The surface covered by this binder consisted of short strands and connecting loops on a bacterial cell division protein. It offered backbone groups for hydrogen bonding, several serines and threonines, and a hydrophobic patch of leucine, phenylalanine and methionine.

Target sequence: MARKNEYGDIKEAEKVNTVLSDTTSFNGIMKFKTSLKINGKFNGEIISEGFLIVGERATVKANIKADSVVIAGEVKGNVEARERLELLSTGKLYGNIKTKKLKMADGVIFEGKCEMIRPDMDKQVDRSGILSTSSNSIGVV

Starting minibinder, 66 residues: SLDERIRERAREIARKFERALENGVRVRILDVERKGDRGILPIRLSDGQEIELEFDPNKPPATVSQ

Co-folded model of the target and the binder:
């Protein structure tokens, strides 16, 4: 029984076991290595070698560094998703993006600049920093 | 003392973190450490994951609501 609304199409999302509910808020620096889903409030910094899901009900005011990030809720801060960032239709991001792959669903709110990490090729992704509603698959080139 | 404040704040944070976890996941505090003026709270979750929380014991973050 997969719930696709908050997980996008990233396979690791279906195995997220650690979920922070919407009952509390945290301030500080949180580091984790595998996976985490946040449905509550978090302020500060999030640093991971793994996968982060920001759930629909979540409010995250933080700079985020992770391997992959899925945003279904609200993020205020810069997001560096080294391999992949996916913004779902309910997602809101106020801040700058740095990632190798970016996927945005229809209805996303994004305000900021986008920097694409080059995949060790002599190319630069030519995208504006503000993306409006789009159902595009960026795909592997 | 700062060490006592770090330990007290770490226990508060760990309890709040555990209450926030879904799916009955439990939290065990590992060795709380001091890093300069800040505390390091390593925790082990019953699902096998380790998480590290870094906090300022002298500033009341949201975990010590006023």
């Amino acid at each position: 029984m997969a719930r696709k609304n908050e997980y996008g199409d990233i396979k690791e999302a279906e195995k997220v076991n650690t979920v922070l509910s919407d009952t509390t808020s945290f301030n500080g620096i949180m580091k984790f290595k595998t996976s985490l889903k946040i449905n509550g409030k978090f302020n500060g910094e999030i640093i991971s070698e793994g996968f982060l899901i920001v759930g629909e009900r979540a409010t995250v005011k933080a700079n985020i560094k992770a391997d992959s990030v899925v945003i279904a809720g609200e993020v205020k801060g810069n997001v560096e998703a080294r391999e992949r960032l996916e913004l779902l239709s309910t997602g809101k991001l106020y801040g700058n993006i740095k990632t190798k792959k970016l996927k945005m669903a229809d209805g996303v709110i994004f305000e900021g600049k986008c920097e694409m990490i080059r995949p060790d090729m002599d190319k630069q992704v030519d995208r504006s920093g503000i993306l409006s509603t789009s159902s595009n698959s960026i795909g592997v080139v | 003392s700062l060490d006592e404040r770090i330990r007290e704040r770490a226990r508060e944070i760990a309890r709040k973190f555990e209450r926030a976890l879904e799916n009955g996941v439990r939290v065990r505090i590992l060795d709380v450490e001091r890093k300069g003026d800040r505390g390091i709270l390593p925790i082990r979750l019953s699902d096998g994951q380790e998480i590290e929380l870094e906090f300022d014991p002298n500033k009341p973050p949201a975990t010590v609501s006023q």

Each candidate carried one or more replacements in the binder and was compared with the working design, the best sequence up to that point. All structures and outcomes were computed predictions, untested by experiment.

## Candidate 1: A20L

Ala20, in the binder's helix, hydrogen-bonded through its backbone to target Ser21 and rested against Thr24 and Phe26. The A20L variant was predicted to be a far weaker binder and was discarded. No reliable bound arrangement emerged, perhaps because leucine was too large for so close an approach.

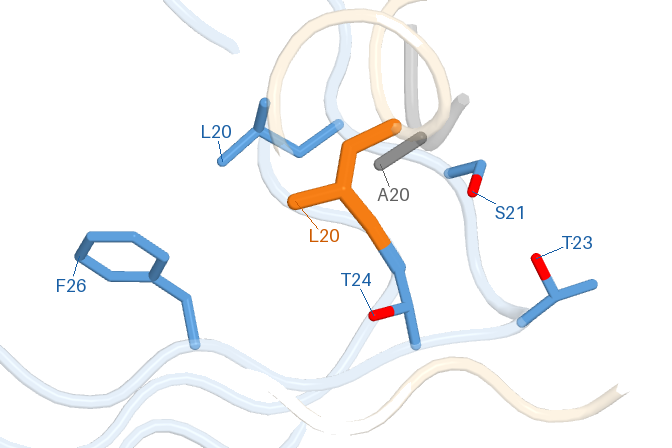
A20L near target Ser21, Thr24 and Phe26, with the old side chain gray, the new one orange and target residues blue. Only one of the repeated predictions is pictured each time, with dashes for its possible hydrogen bonds; the description keeps to bonds found in a majority of the models.

## Candidate 2: N23S+R38Y+L45A

Strand residue Leu45 lay against target Thr18, while binder Asn23 and Arg38 grazed target Asn17 and Ile29, respectively. Predicted binding diminished in this mutant. Ala45 hardly reached Thr18, and binder Asp47 and Gln49 lost their hydrogen bonds to it. Leucine may have supported this corner, though its replacement was not tested alone.

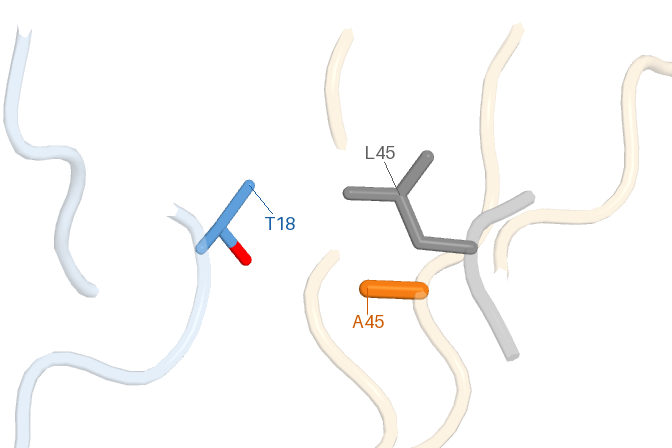
L45A beside target Thr18.

## Candidate 3: N23F+E52Y

Glu52, in the binder's fourth strand, paired its backbone with target Lys31, and loop residue Asn23 skimmed target Asn17. With N23F+E52Y introduced, the modelled complex was much weaker. Its geometry was too uncertain to implicate either aromatic ring.

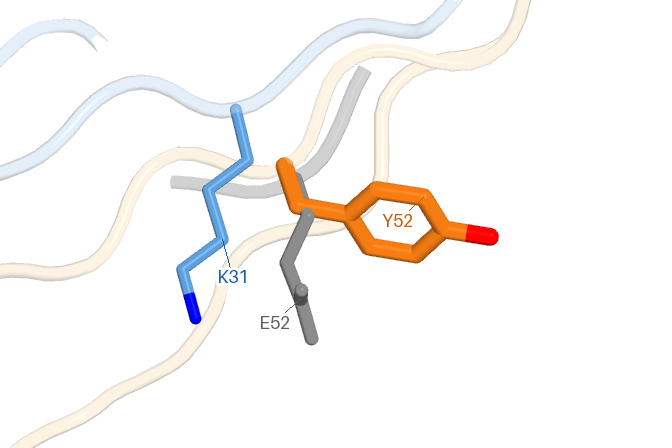
E52Y beside target Lys31.

## Candidate 4: D47M

Asp47 hydrogen-bonded from a binder loop to target Thr18. D47M was predicted to be detrimental to binding. Methionine leaned on target Asn17 and Thr18 without that bond, suggesting that a long, greasy side chain suited this polar spot poorly.

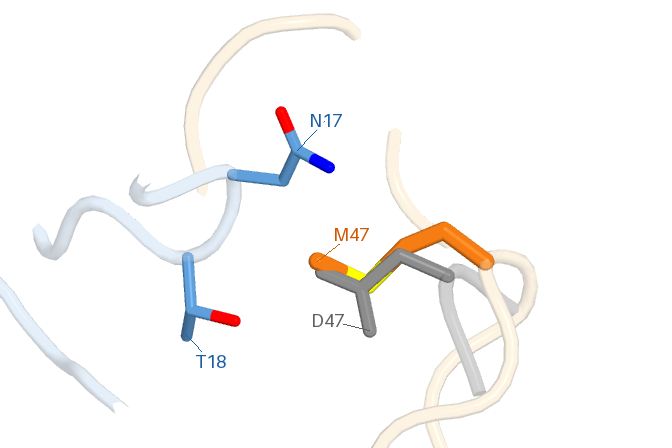
D47M with target Asn17 and Thr18.

## Candidate 5: L21M+P61V+A62G

Binder Leu21 touched target Leu20, Ala62 touched target Asn27, and Pro61 had no lasting partner. The resulting variant was computed to be the weaker binder. Met21 added contact with target Thr18, and Val61 with Phe26 and Asn27, but Gly62 offered little and binder Phe17 left target Met30. Glycine's flexibility may have offset the gains.

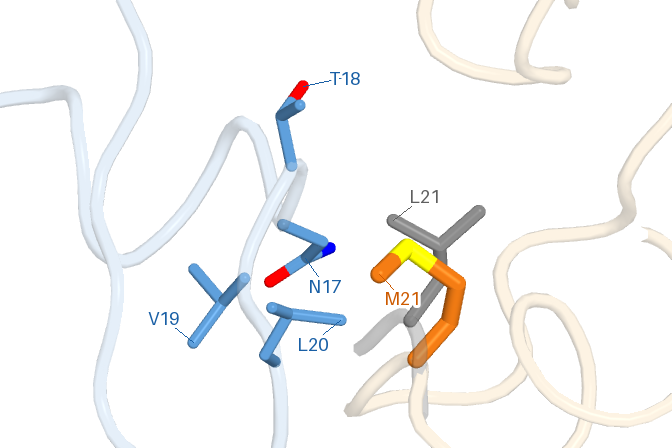
L21M near target Thr18 and Leu20.

## Candidate 6: E33K

Glu33, in the binder's second strand, made no persistent contact with the target. Predicted binding was enhanced, and E33K entered the working design. Lys33 also stayed off the interface, but binder Glu52 gained a salt bridge to target Lys31, and Gln49 a hydrogen bond to the backbone of target Thr34. The effect was presumably indirect, perhaps electrostatic.

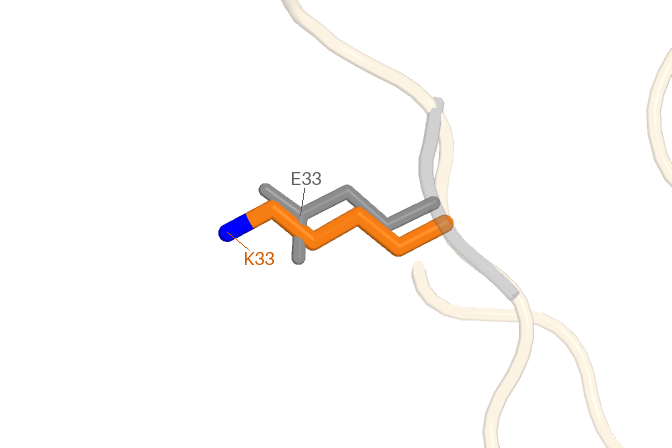
E33K, with no target residue near enough to draw.

## Candidate 7: Q49R+E54Y

On the fourth strand, Gln49 hydrogen-bonded to target Thr18, Thr34 and Ser35, while Glu54 paired with target Ile29. When Q49R+E54Y was introduced, the predicted complex was far weaker. The binder could not be placed reliably, possibly because arginine did not fit glutamine's polar network.

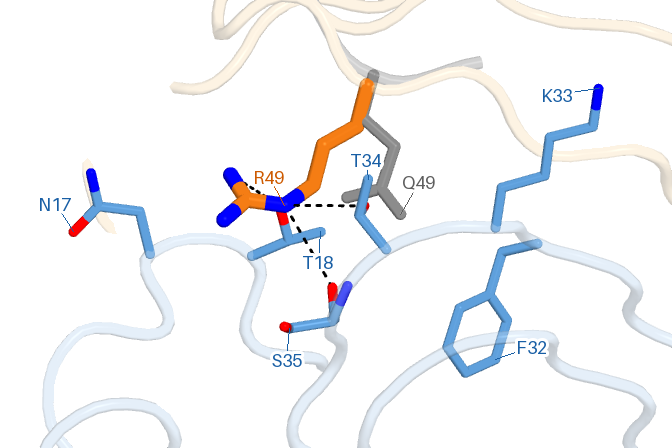
Q49R among target Thr18, Thr34 and Ser35.

## Candidate 8: P60N+A62I

Loop residue Pro60 made a backbone hydrogen bond to target Asn27, and Ala62, in the fifth strand, now only brushed target Ser25 and Phe26. P60N+A62I was predicted to benefit binding and was kept. Ile62 settled against target Thr24 and Phe26, while Asn60 scarcely met Asn27. Binder Glu22 and Ser65 gained hydrogen bonds to target Asn39 and Thr23, respectively. Better hydrophobic coverage was a plausible cause, although neither replacement was isolated.

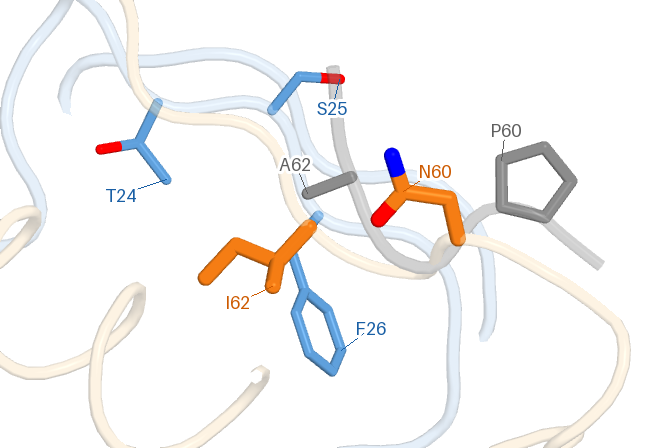
P60N+A62I with target Thr24, Ser25 and Phe26.

## Candidate 9: Q49E+E52P

Gln49 still bonded to target Thr18, Thr34 and Ser35, and Glu52 to the backbone of target Lys31. This variant was expected to bind far more weakly. Glu49 bonded to target Lys33 and Thr34 instead, and backbone pairing vanished at binder positions 52 and 54. Proline lacks an amide hydrogen and probably disrupted the strand, though the new charge at 49 could also have mattered.

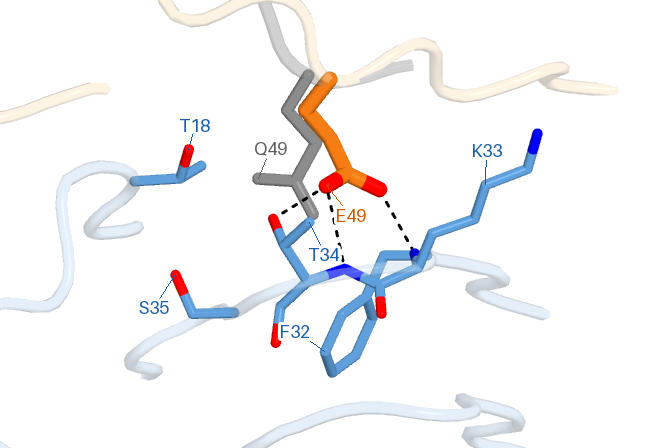
Q49E near target Thr18, Lys33, Thr34 and Ser35.

## Candidate 10: I13V+D47N+K59E

Asp47 bonded to target Thr18, whereas helix residue Ile13 and loop residue Lys59 had no stable target contacts. Computed binding improved, and all three replacements were carried forward. Asn47 bonded to both Thr18 and Asn17 of the target. An amide can donate as well as accept hydrogen bonds, but this comparison could not assign it the credit.

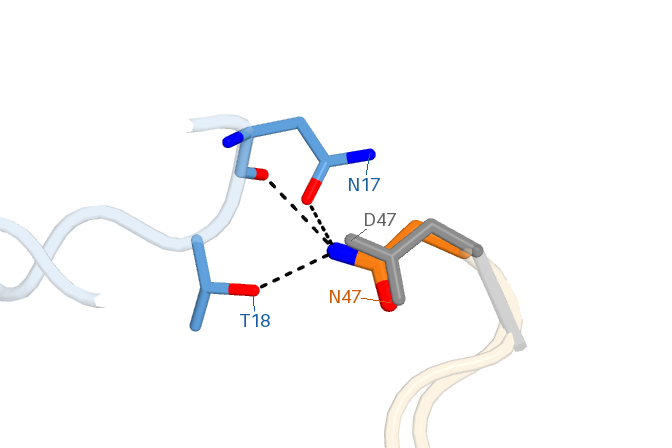
D47N with target Asn17 and Thr18.

## Candidate 11: L53W+I62L

Fourth-strand Leu53 covered target Phe26 and Met30, and Ile62 covered target Thr24 and Phe26. With L53W+I62L, the modelled complex was much weaker. Trp53 reached further, to target Asn27 and Phe42, while Leu62 lost Thr24. Side-chain shape seemingly mattered more here than reach.

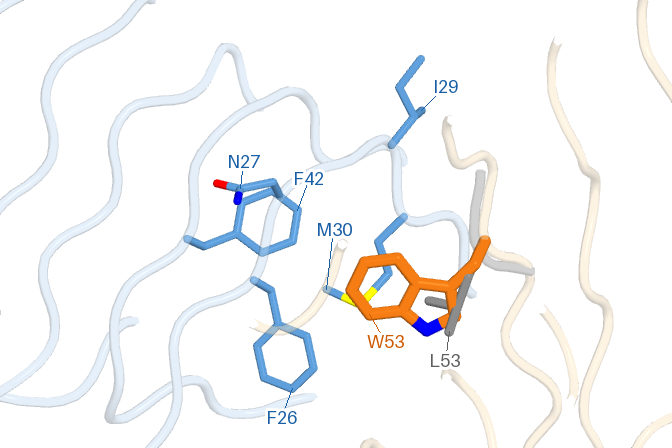
L53W among target Phe26, Asn27, Met30 and Phe42.

## Candidate 12: N47D

Asn47 hydrogen-bonded to target Asn17 and Thr18. Restoring aspartate was predicted to be neutral, so the working design kept asparagine. Asp47 merely rested on Asn17, while binder Gln49 gained contacts with target Lys33 and Thr34. This cast doubt on D47N as the sole source of the tenth candidate's gain.

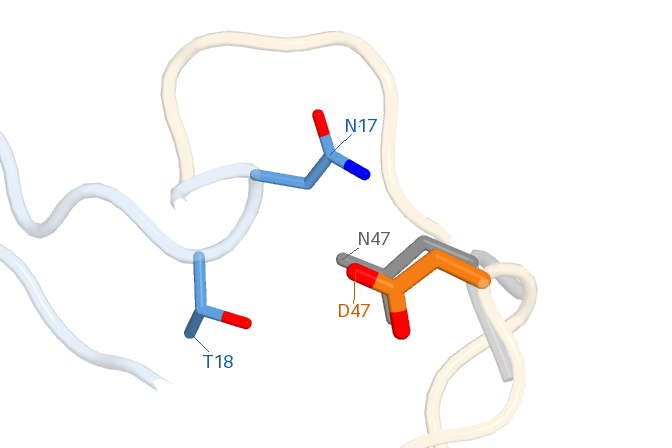
N47D with target Asn17 and Thr18.

## Candidate 13: N47S

The same asparagine, bonded to target Asn17 and Thr18, was shortened to serine. The variant was predicted to bind about as well and was not adopted. Ser47 made only glancing contact, and binder Gln49 again bonded to the backbone of target Lys33. The hydrogen bonds at 47 thus appeared dispensable.

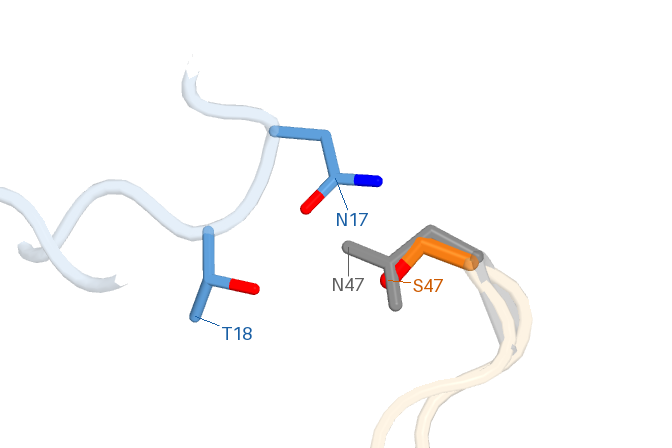
N47S with target Asn17 and Thr18.

## Candidate 14: E22H+L53Y+S65R

Loop residue Glu22 contacted target Val19, Ser21 and Asn39, Leu53 covered target Phe26 and Met30, and Ser65 paired with target Thr23. Predicted binding diminished. Backbone pairing survived at 22 and 65, but His22 lost the Asn39 hydrogen bond. Tyr53 spread along target residues 26 to 30, and binder Ile62 left target Thr24. As with tryptophan, a large ring at 53 may have disturbed neighbouring packing.

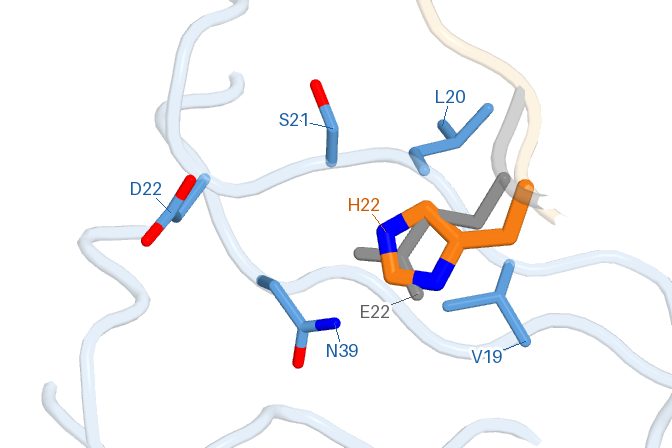
E22H near target Val19, Ser21 and Asn39.

## Candidate 15: F17R+E52S+P61A

Helix residue Phe17 sat on target Leu20 and Met30, Glu52 held target Lys31, and Pro61 now paired with target Asn27. With these replacements, the computed complex was far weaker. No dependable structure resulted, but putting a charge on the hydrophobic patch and removing the salt bridge were both plausible costs.

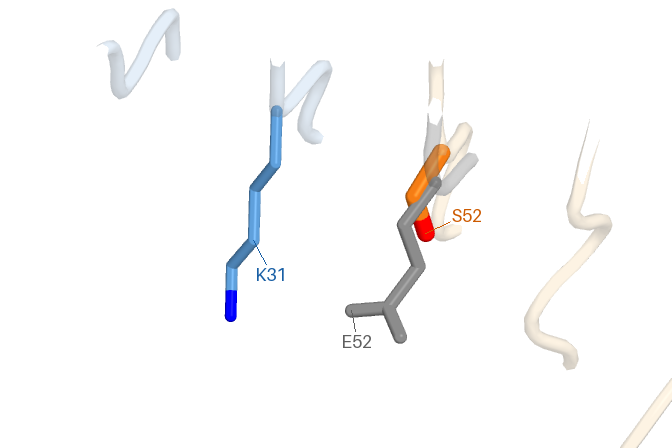
E52S beside target Lys31.

## Candidate 16: L21Y+E52D

Loop residue Leu21 touched target Leu20, and Glu52 met target Lys31 through backbone pairing and a salt bridge. L21Y+E52D was predicted to harm binding. Asp52 kept the pairing but lost the bridge, probably because it was shorter. Tyr21 reached target Thr18 as binder Leu45 lost it, so either replacement could have contributed.

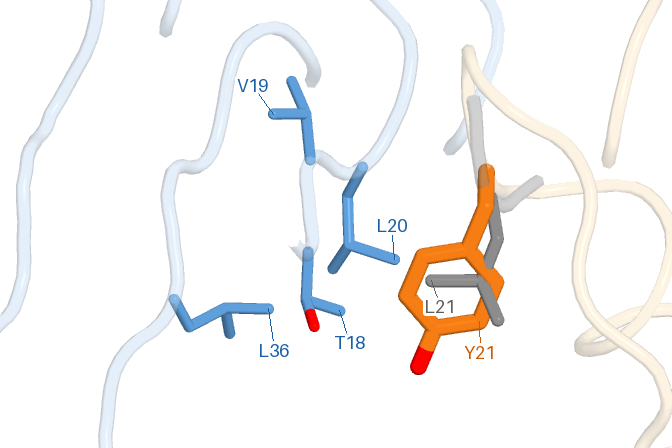
L21Y near target Thr18 and Leu20.

## Candidate 17: R38M+E54F

Third-strand Arg38 grazed target Gly28 and Ile29, while Glu54 paired with and lay against Ile29. In the prediction, this variant was neither clearly stronger nor weaker, and it was not kept. Met38 had no consistent contact, while Phe54 retained the pairing and also touched target Lys31. Position 54 apparently contributed mainly through its backbone, which made Q49R the likelier problem in the seventh candidate.

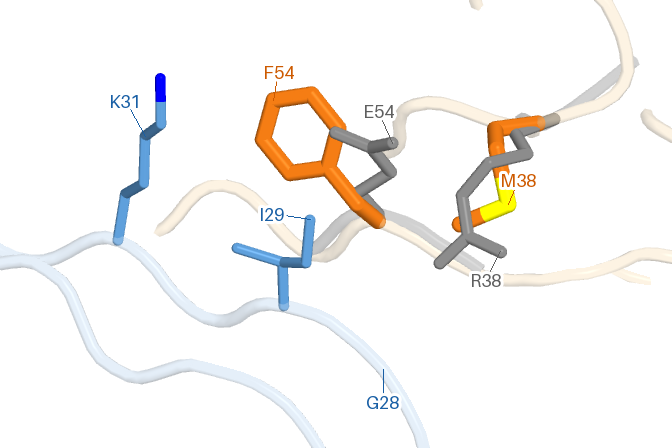
R38M+E54F with target Gly28, Ile29 and Lys31.

## The resulting design

The best design was candidate 10, carrying I13V+E33K+D47N+K59E+P60N+A62I. It was predicted to bind far better than the starting design, with a confidently modelled interface.

Final sequence: SLDERIRERAREVARKFERALENGVRVRILDVKRKGDRGILPIRLSNGQEIELEFDPNENPITVSQ

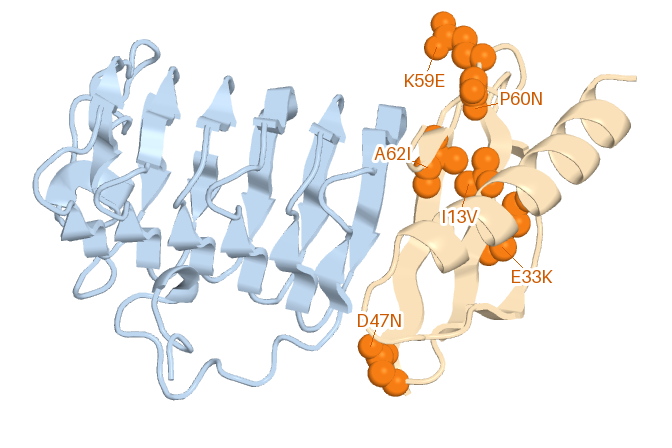
The final complex, with the target pale blue, the binder pale orange and side chains differing from the start as orange spheres.

The predictions favored a binder that followed the target's backbone, with binder positions 20, 22, 52, 54, 61, 63 and 65 hydrogen-bonded along target Val19 to Lys31. They also favored well-fitted hydrophobic side chains, namely binder Phe17, Leu21, Ile51, Leu53 and Ile62, over target Leu20, Phe26 and Met30. Around this core, the preferred binder residues were a small alanine at 20, leucine at 45, glutamine at 49, and glutamates at 22 and 52 to reach target Asn39 and Lys31. Lysine at 33 helped from outside the interface. Position 47 accepted short polar residues, and 54 tolerated phenylalanine.

The predictions disfavored leucine at 20 and methionine at 47. With less certainty, because these replacements came in combinations, they also argued against charge at 17 or 49, large rings at 53, longer side chains at 21, and giving up glutamate at 52.